# Reading a minibinder's interface with glutamine--fructose-6-phosphate aminotransferase

The surface this binder covers on glutamine--fructose-6-phosphate aminotransferase [isomerizing] is made mostly of loops, with a few helical residues, and mixes nonpolar side chains with charged ones. The binder, 92 residues long, meets it with a helix, a loop and several strands.

Target sequence: MCGIVGLHLRNPDLHPQLGELVTGMLCEMGDRGSDSAGVAVYGDPTWSPPGHGCVSLLEVDASPDEVAETLGVSVTQLDETYLLTAQTSSEDILAAAKSAYPDALVAGFGADLAVLKGVGHPRVLTERWGLAKAQGWQGVGHTRMATESAVTPAGCHPYAVGPEQCMVHNGSFANHATIRRELRAAGVSFDSDNDTEVGARFIADQLANGRDVEGALKDLCAVFDGFYTLLVSNRDSFAVVRDAIACKPAVIAETDDWVAMGSEYRALAGLPGVETAKIWEPEPEVVYAWRR

Starting binder: SRVVERVRRYLERVADRQGRDSRWRQTEEGNVFTFEGPVDDYDFDDDEDTEVVVDEEEGVANIFTIEVYDDEDDDEDDKYLRITIEEAPLPR

Predicted structure:
């Protein structure tokens, strides 16, 4: 089993509480996924400073000071995650980082995006990251329980392959091999055999070609087979969809101040004003999208 | 139920994409519905997955079990998908 949480803040007065709220949500999903967790935060002024690109890396075989000197970037270390920032594009930082540290795992990149991943219980990881102190306007998180494969940071969501973009995924894209071949024929490159990467690359390709997040998800639903619940975000957008069968749980809650999504209601139960929220389960193949 | 109908429509779409007739075995034993058949290019992270879907409008809960397996006793290398749905009434 796995757990999805997502929070999209409409009221800027809540921005200082983003990390605290997302921490509570993610920790409530600990029994759906106790082996690893990941989280994406949009808009923290320390983690992804304004006017800077940000690249999130794992498994860097060098100290923060060495990385900073080698790449000419600032490095913030949160548990095992390095956040690399500089006054240039995240794409420039990413290219330099991949050249200098080809064995490092890229967790995400963007101007306003920081992505943290780790092996362990969400309660332990969120404490080590200091997540509760983070600010911003949007957070997306995922918890994972290992079944047969090893628990690694590479298997954690969110999956982020384009700038400012995140996808969290419960379930499986059953025809991913066919779609991978089609994307490769269209010039898309892949770093892994993971089915989640295929979905993320499909979305990234759609966004790069001018689709908005809602449109990209509608296209995904028409093309992919499987059993899935998705939460996709970029800097401004937050969107949810489930497959035709909709057997992977999802609950959405909306107030004037925020929109939230979780695999189970208990992830949402601690949010401010939730007693006044409109609460529903997304319908199969219907895309629900919100913008800033 | 609406959930069982969604599974049937999904399987028809899969069969169309794979160029196969609907050769899925379908059985109904009381409140348990089972769908099983070969699949092309399916690769699931988990060999078995279980979820519960509540339909308050129909007053039922559907317990899904989704399994992907190889028939290692056959030398065909085909993968098989089995979807089992157990319908139970919600408490009233």
């Amino acid at each position: 089993m796995c757990g999805i949480v997502g929070l999209h803040l409409r009221n800027p007065d809540l921005h200082p509480q983003l990390g605290e709220l997302v921490t509570g949500m993610l920790c409530e999903m600990g029994d759906r996924g106790s082996d690893s967790a990941g989280v994406a935060v949009y808009g923290d002024p320390t983690w992804s400073p304004p006017g800077h690109g940000c690249v999130s890396l794992l498994e860097v075989d060098a100290s923060p000071d060495e990385v900073a000197e080698t790449l000419g970037v600032s490095v913030t270390q949160l548990d095992e995650t390095y956040l690399l920032t500089a006054q240039t594009s995240s794409e420039d930082i990413l290219a330099a980082a991949k050249s200098a540290y080809p064995d490092a795992l890229v967790a995400g990149f963007g101007a306003d995006l920081a992505v943290l991943k780790g092996v362990g219980h969400p309660r332990v990881l969120t404490e080590r990251w200091g997540l509760a102190k983070a600010q911003g306007w949007q957070g997306v998180g995922h918890t994972r329980m290992a079944t047969e494969s090893a628990v690694t940071p590479a298997g954690c969501h969110p999956y982020a392959v384009g700038p400012e973009q995140c996808m969290v995924h419960n379930g499986s894209f059953a025809n991913h091999a066919t779609i991978r071949r089609e994307l490769r024929a269209a010039g898309v490159s892949f770093d892994s055999d993971n089915d989640t990467e295929v979905g993320a690359r499909f979305i990234a390709d759609q966004l790069a070609n001018g689709r908005d997040v809602e449109g990209a998800l509608k296209d995904l639903c028409a093309v992919f087979d499987g059993f899935y619940t998705l939460l996709v975000s970029n800097r401004d957008s937050f969107a949810v969809v489930r497959d035709a069968i909709a057997c992977k749980p999802a609950v959405i809650a909306e107030t004037d101040d925020w929109v939230a999504m979780g695999s189970e209601y208990r992830a949402l139960a601690g949010l401010p004003g939730v007693e006044t929220a409109k609460i529903w389960e997304p319908e199969p193949e219907v895309v629900y999208a919100w913008r800033r | 139920s609406r959930v069982v109908e969604r599974v049937r429509r999904y399987l028809e779409r899969v069969a169309d994409r794979q160029g196969r007739d609907s050769r899925w075995r379908q059985t109904e034993e009381g409140n348990v519905f089972t769908f099983e058949g070969p699949v092309d290019d399916y690769d699931f992270d988990d060999d078995e997955d279980t979820e519960v879907v509540v339909d308050e409008e129909e007053g039922v809960a559907n317990i899904f079990t989704i399994e992907v397996y190889d028939d290692e006793d056959d030398d065909e290398d085909d993968k098989y998908l089995r979807i089992t749905i157990e319908e139970a009434p919600l408490p009233r």

Every structure and every change in binding here comes from computation, and none has been checked by measurement. Each candidate makes two substitutions in the parent, the best binder so far, and is compared with it.

## 1. R17->V and I66->L

The binder's helical R17 forms a salt bridge with the target's D225, and its strand residue I66 rests on the target's F227. Does this pair help or harm predicted binding?

Result: It harms it, and the parent stays. The candidate has no reliable modelled placement. Valine cannot form the salt bridge, a plausible cost, though leucine's different branching may also matter.

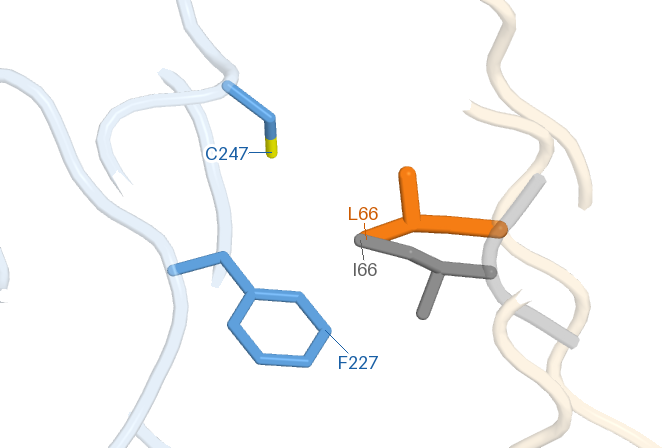
I66->L beside the target's F227 and C247, with the old side chain gray, the new one orange and target residues blue. In every panel, a dashed line is a polar contact in that particular model; some don't hold up in repeat predictions, and the text doesn't count them.

## 2. R13->K and L81->E

R13, on the binder's helix, pairs with the target's E285, while L81, on a strand, touches the target's F227. What is the computed verdict?

Result: Unfavorable, with weaker binding predicted. Where the candidate sits is uncertain. Lysine keeps the positive charge, so suspicion falls more on glutamate, a charge where a nonpolar side chain met an aromatic ring.

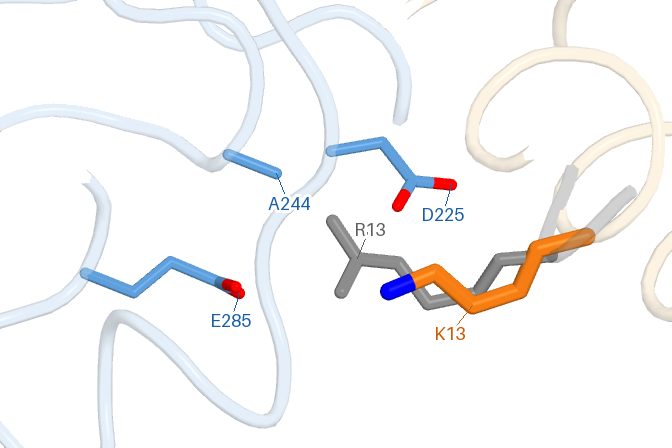
R13->K with the target's D225, A244 and E285, the candidate laid onto the parent's pose.

## 3. V7->Y and D45->E

The binder's helical V7 lies against the target's I245, and its loop residue D45 sits near a like charge, the target's D195. Which way does predicted binding move?

Result: Downward, and no dependable complex emerges. Tyrosine may be too bulky for valine's place, while glutamate keeps the potentially repulsive charge.

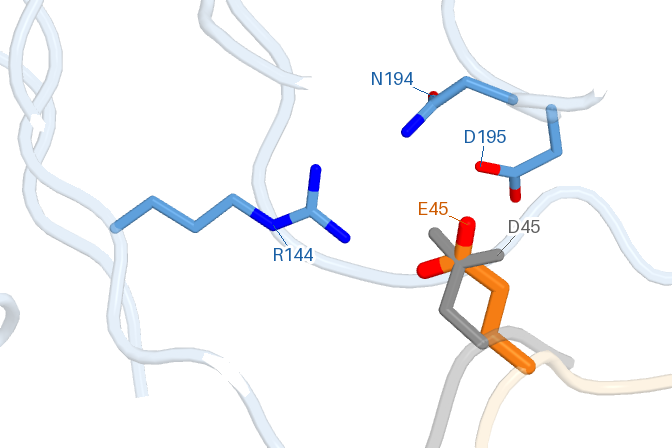
D45->E near the target's R144, N194 and D195.

## 4. Y10->L and D41->E

Y10, on the binder's helix, touches the target's D225, F227 and I245 and hydrogen-bonds to the backbone of G226. The binder's loop residue D41 hydrogen-bonds to the target's T178. How would you describe the likely impact?

Result: Strongly negative in the prediction. The model cannot place this candidate with confidence. Leucine lacks both tyrosine's ring and its hydroxyl, which may explain much, although the longer acid at 41 could contribute.

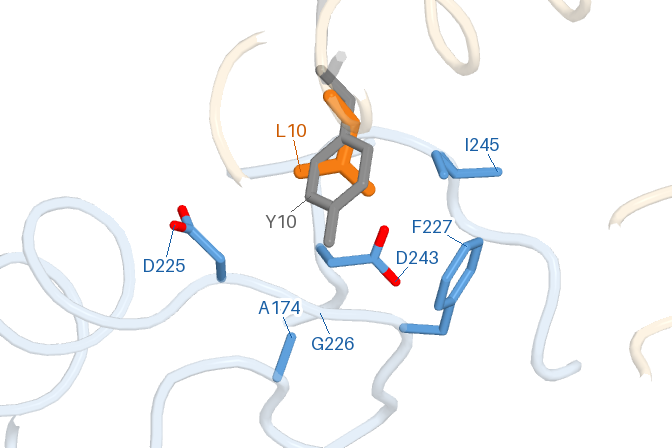
Y10->L among the target's A174, D225, G226, F227, D243 and I245.

## 5. V14->R and D49->N

The binder's helical V14 only grazes the target's D225, and its strand residue D49 forms a salt bridge with the target's K248. Is this candidate predicted to bind more strongly than the parent?

Result: No, probably more weakly, so the parent stays. R14 forms a salt bridge with D225, but the binder's R17 stops lying against that residue and N49 has no lasting contact. The binder's Y42 and D46 gain contacts with the target's F227 and R144, respectively. These gains apparently fail to repay the losses.

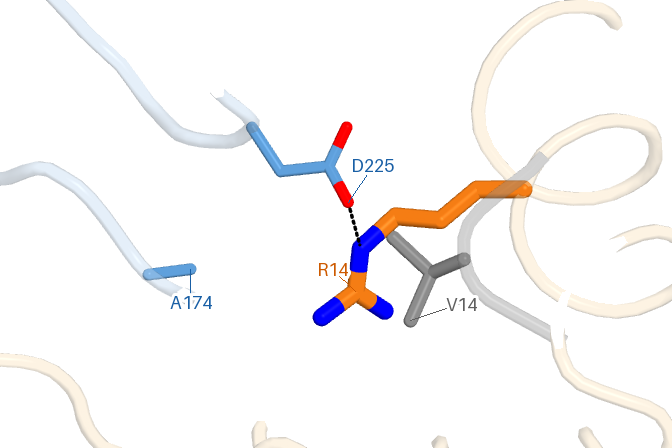
V14->R beside the target's A174 and D225.

## 6. F44->H and D47->H

In the binder's loop, F44 nestles against the target's S172, A174 and F227, while D47 touches the like-charged E148 of the target. Is the target expected to be held less tightly?

Result: Yes, less tightly. H47 still touches E148, but H44 makes no consistent contact, and the binder's R17 and L81 stop resting on the target's D225 and F227. Histidine may be too polar for position 44, outweighing any relief from charge repulsion at 47.

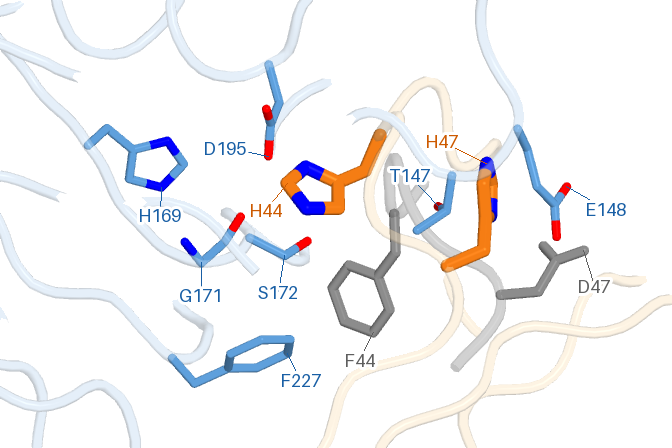
F44->H and D47->H with the target's T147, E148, H169, G171, S172, D195 and F227.

## 7. Y10->I and Y42->W

The binder's Y10 spans the target's D225, G226, F227 and I245, and its loop residue Y42 leans on the target's A174. Do these substitutions help or harm in the model?

Result: They harm predicted binding, and the binding geometry is unresolved. Like leucine, isoleucine cannot supply tyrosine's side-chain hydrogen bond, though the larger ring at 42 may also fit poorly.

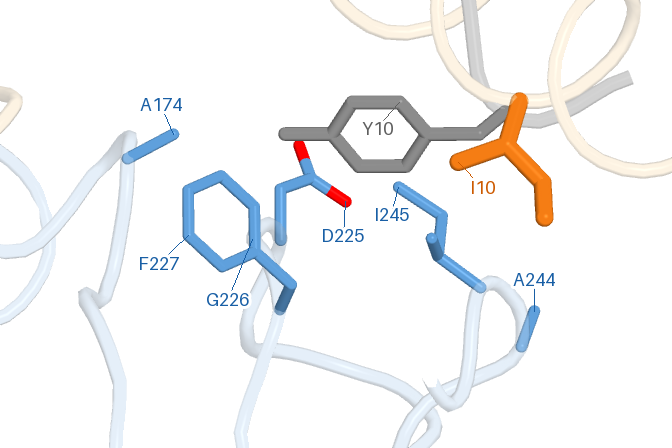
Y10->I among the target's A174, D225, G226, F227, A244 and I245.

## 8. F44->L and L81->Y

The binder's F44 and L81 both touch the target's F227, with F44 also reaching S172 and A174. What verdict does the prediction return?

Result: Very unfavorable, with much weaker binding expected. There is no trustworthy arrangement to inspect. Tyrosine at 81 might crowd F227, but the two substitutions cannot be judged separately.

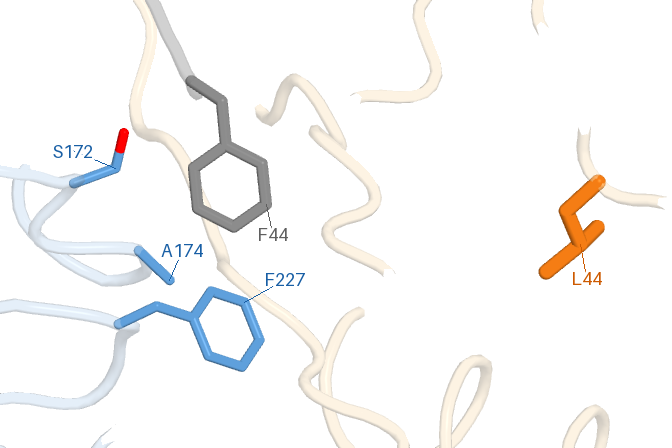
F44->L with the target's S172, A174 and F227, the candidate laid onto the parent's pose.

## 9. Q26->E and V53->M

Both positions lie on binder strands: Q26 makes no lasting contact with the target, and V53 touches the target's C247. In which direction does computed binding go?

Result: Upward, and this candidate becomes the parent, carrying both substitutions forward. M53 reaches the target's I245 as well as C247, while E26 remains out of steady contact. The binder's F64 gains the target's F227, and its D43 hydrogen-bonds to the target's H176. Meanwhile, the binder's R17 no longer lies against the target's D225, and its E51 loses the target's R32 and P249. Longer, flexible methionine plausibly covers the nonpolar surface better, though E26 may act indirectly.

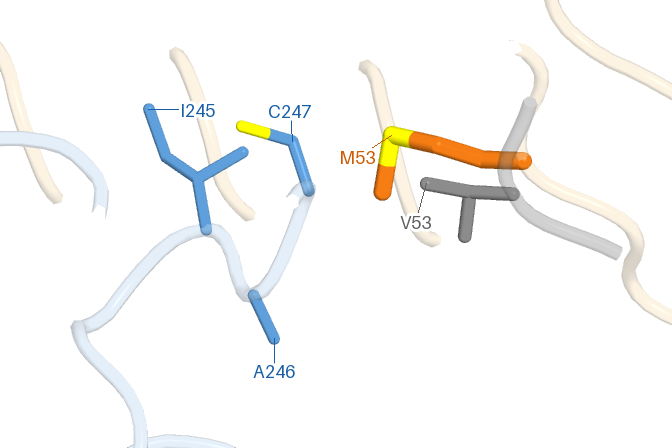
V53->M beside the target's I245, A246 and C247.

## 10. F44->L and D46->E

In the parent's loop, F44 contacts the target's S172, A174 and F227, and D46 hydrogen-bonds to the target's T147. What impact would you expect?

Result: Sharply negative, by prediction. L44 keeps A174 and F227 but loses S172, and E46 touches T147 without the hydrogen bond. The binder's Y10 leaves F227, while its D41 and Y42 lose polar links to the target's R181 and D225. The longer acid may unsettle the loop, perhaps in combination with leucine.

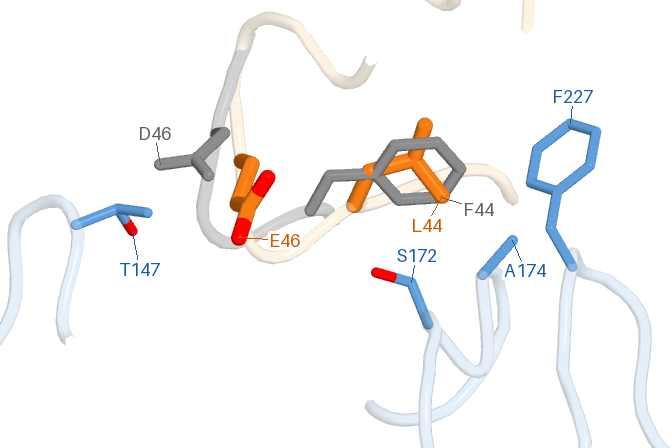
F44->L and D46->E with the target's T147, S172, A174 and F227.

## 11. R6->Y and F44->H

The binder's helical R6 hydrogen-bonds to the backbone of the target's I245 and lies along I245 and P284. Its F44 sits against the target's S172, A174 and F227. Is the candidate a stronger binder in the model?

Result: No, it is predicted to be far weaker, and its position is uncertain. Tyrosine may not reproduce arginine's backbone bond, and histidine again brings polarity to a largely nonpolar spot.

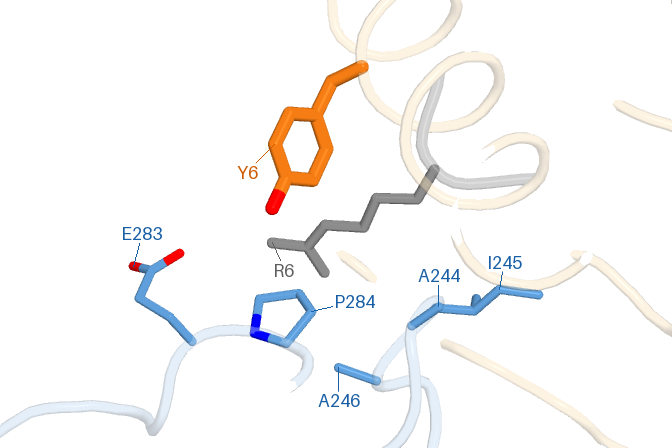
R6->Y with the target's A244, I245, A246, E283 and P284, the candidate laid onto the parent's pose.

## 12. Y10->D and D49->E

The parent's Y10 hydrogen-bonds to the target's G226 backbone and touches F227, A244 and I245. Its D49 pairs with the target's K248. Will the modelled grip loosen?

Result: Yes, greatly. E49 keeps the salt bridge, but D10 touches only A244. The binder's R17 trades the target's A222 and D225 for E285, and its L11 meets the target's I245 as its R6 stops lying against it. The helix seems to shift, plausibly because a short acid cannot fill tyrosine's place.

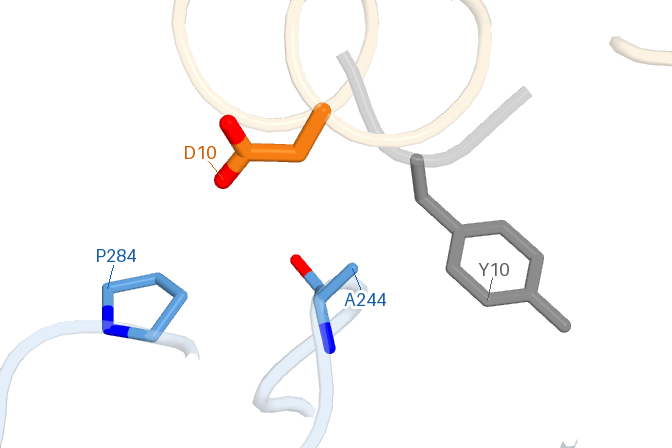
Y10->D near the target's A244 and P284, the parent laid onto the new pose.

## 13. R17->W and F44->I

The parent's R17 bonds to the target's A222 backbone and pairs with D225, while its F44 meets the target's S172, A174 and F227. Is the predicted effect help or harm?

Result: Severe harm is predicted, with no credible bound structure. Tryptophan, like valine earlier, removes the charge facing D225, and isoleucine's branching may suit the loop poorly.

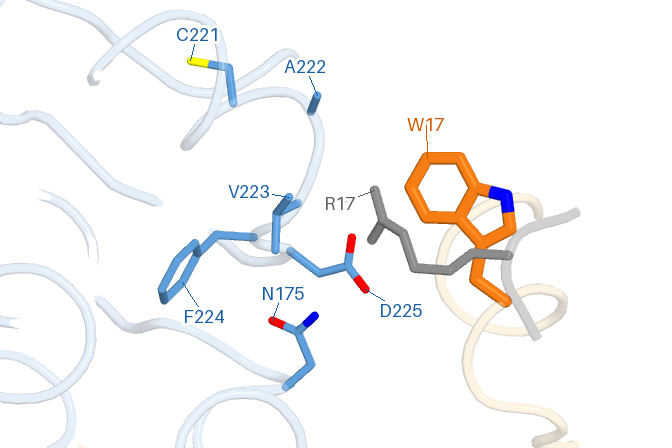
R17->W with the target's N175, C221, A222, V223, F224 and D225.

## 14. F44->L and F64->L

The binder's F44 touches the target's S172, A174 and F227, and its strand residue F64 touches the target's F227, I245 and C247. What is the computed verdict on this pair?

Result: Favorable, with stronger binding predicted, and both substitutions are kept. L44 retains all three contacts, while L64 keeps only C247. The binder's D45 gains a backbone hydrogen bond to the target's S172. Its D41 gains the target's N175 but loses R181, and its Y42 loses the target's D225. Two smaller side chains may let the loop settle differently, but the contacts do not fully explain the gain. F44->L also appears in two much weaker candidates, so its effect may depend on its partner.

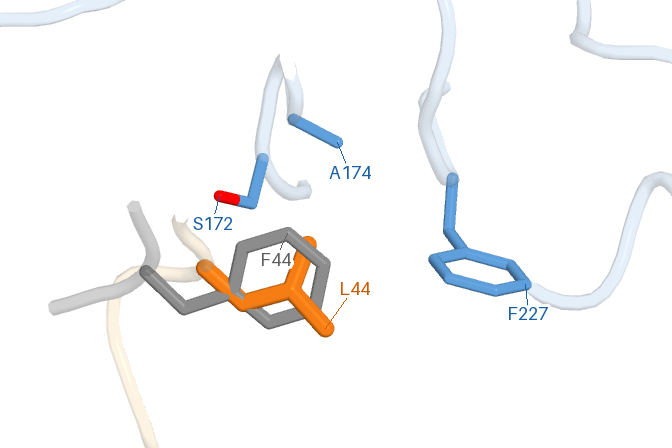
F44->L against the target's S172, A174 and F227.

## What this target wants

The best design is candidate 14, carrying Q26->E, F44->L, V53->M and F64->L. It is predicted to bind far better than the start, with a confidently modelled interface.

Final binder: SRVVERVRRYLERVADRQGRDSRWRETEEGNVFTFEGPVDDYDLDDDEDTEVMVDEEEGVANILTIEVYDDEDDDEDDKYLRITIEEAPLPR

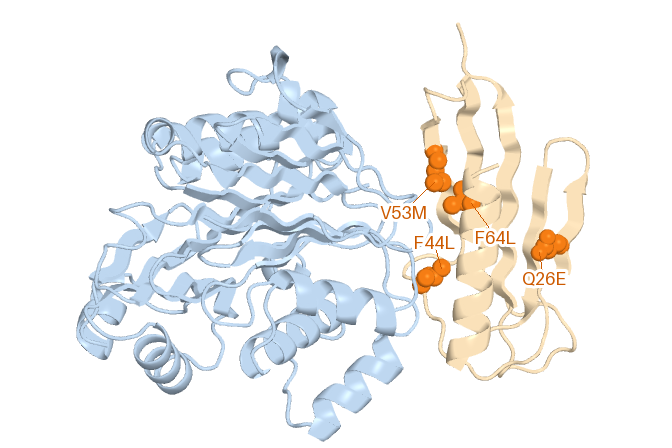
The final complex, with the target pale blue, the binder pale orange and side chains that differ from the start as orange spheres.

The predictions favor nonpolar cover over the target's F227, I245 and C247, supplied by the binder's V7, L44, M53, L64, I66 and I83. They also favor tyrosine at binder position 10, which combines such cover with a hydrogen bond to the target's G226 backbone.

Around this core, the favored binder has arginines at 6, facing the target's I245 backbone, and at 2, 13 and 17, facing the target's E283, E285 and D225. Its acids at 49 and 51 meet the target's K248, and its D41, D43 and D45 hydrogen-bond to the target's T178, H176 and S172.

The predictions argue against replacing the binder's Y10, removing the charge at 17, putting histidine at 44, or placing glutamate or tyrosine at 81. Since every substitution comes with a partner, these preferences remain inferences from pairs.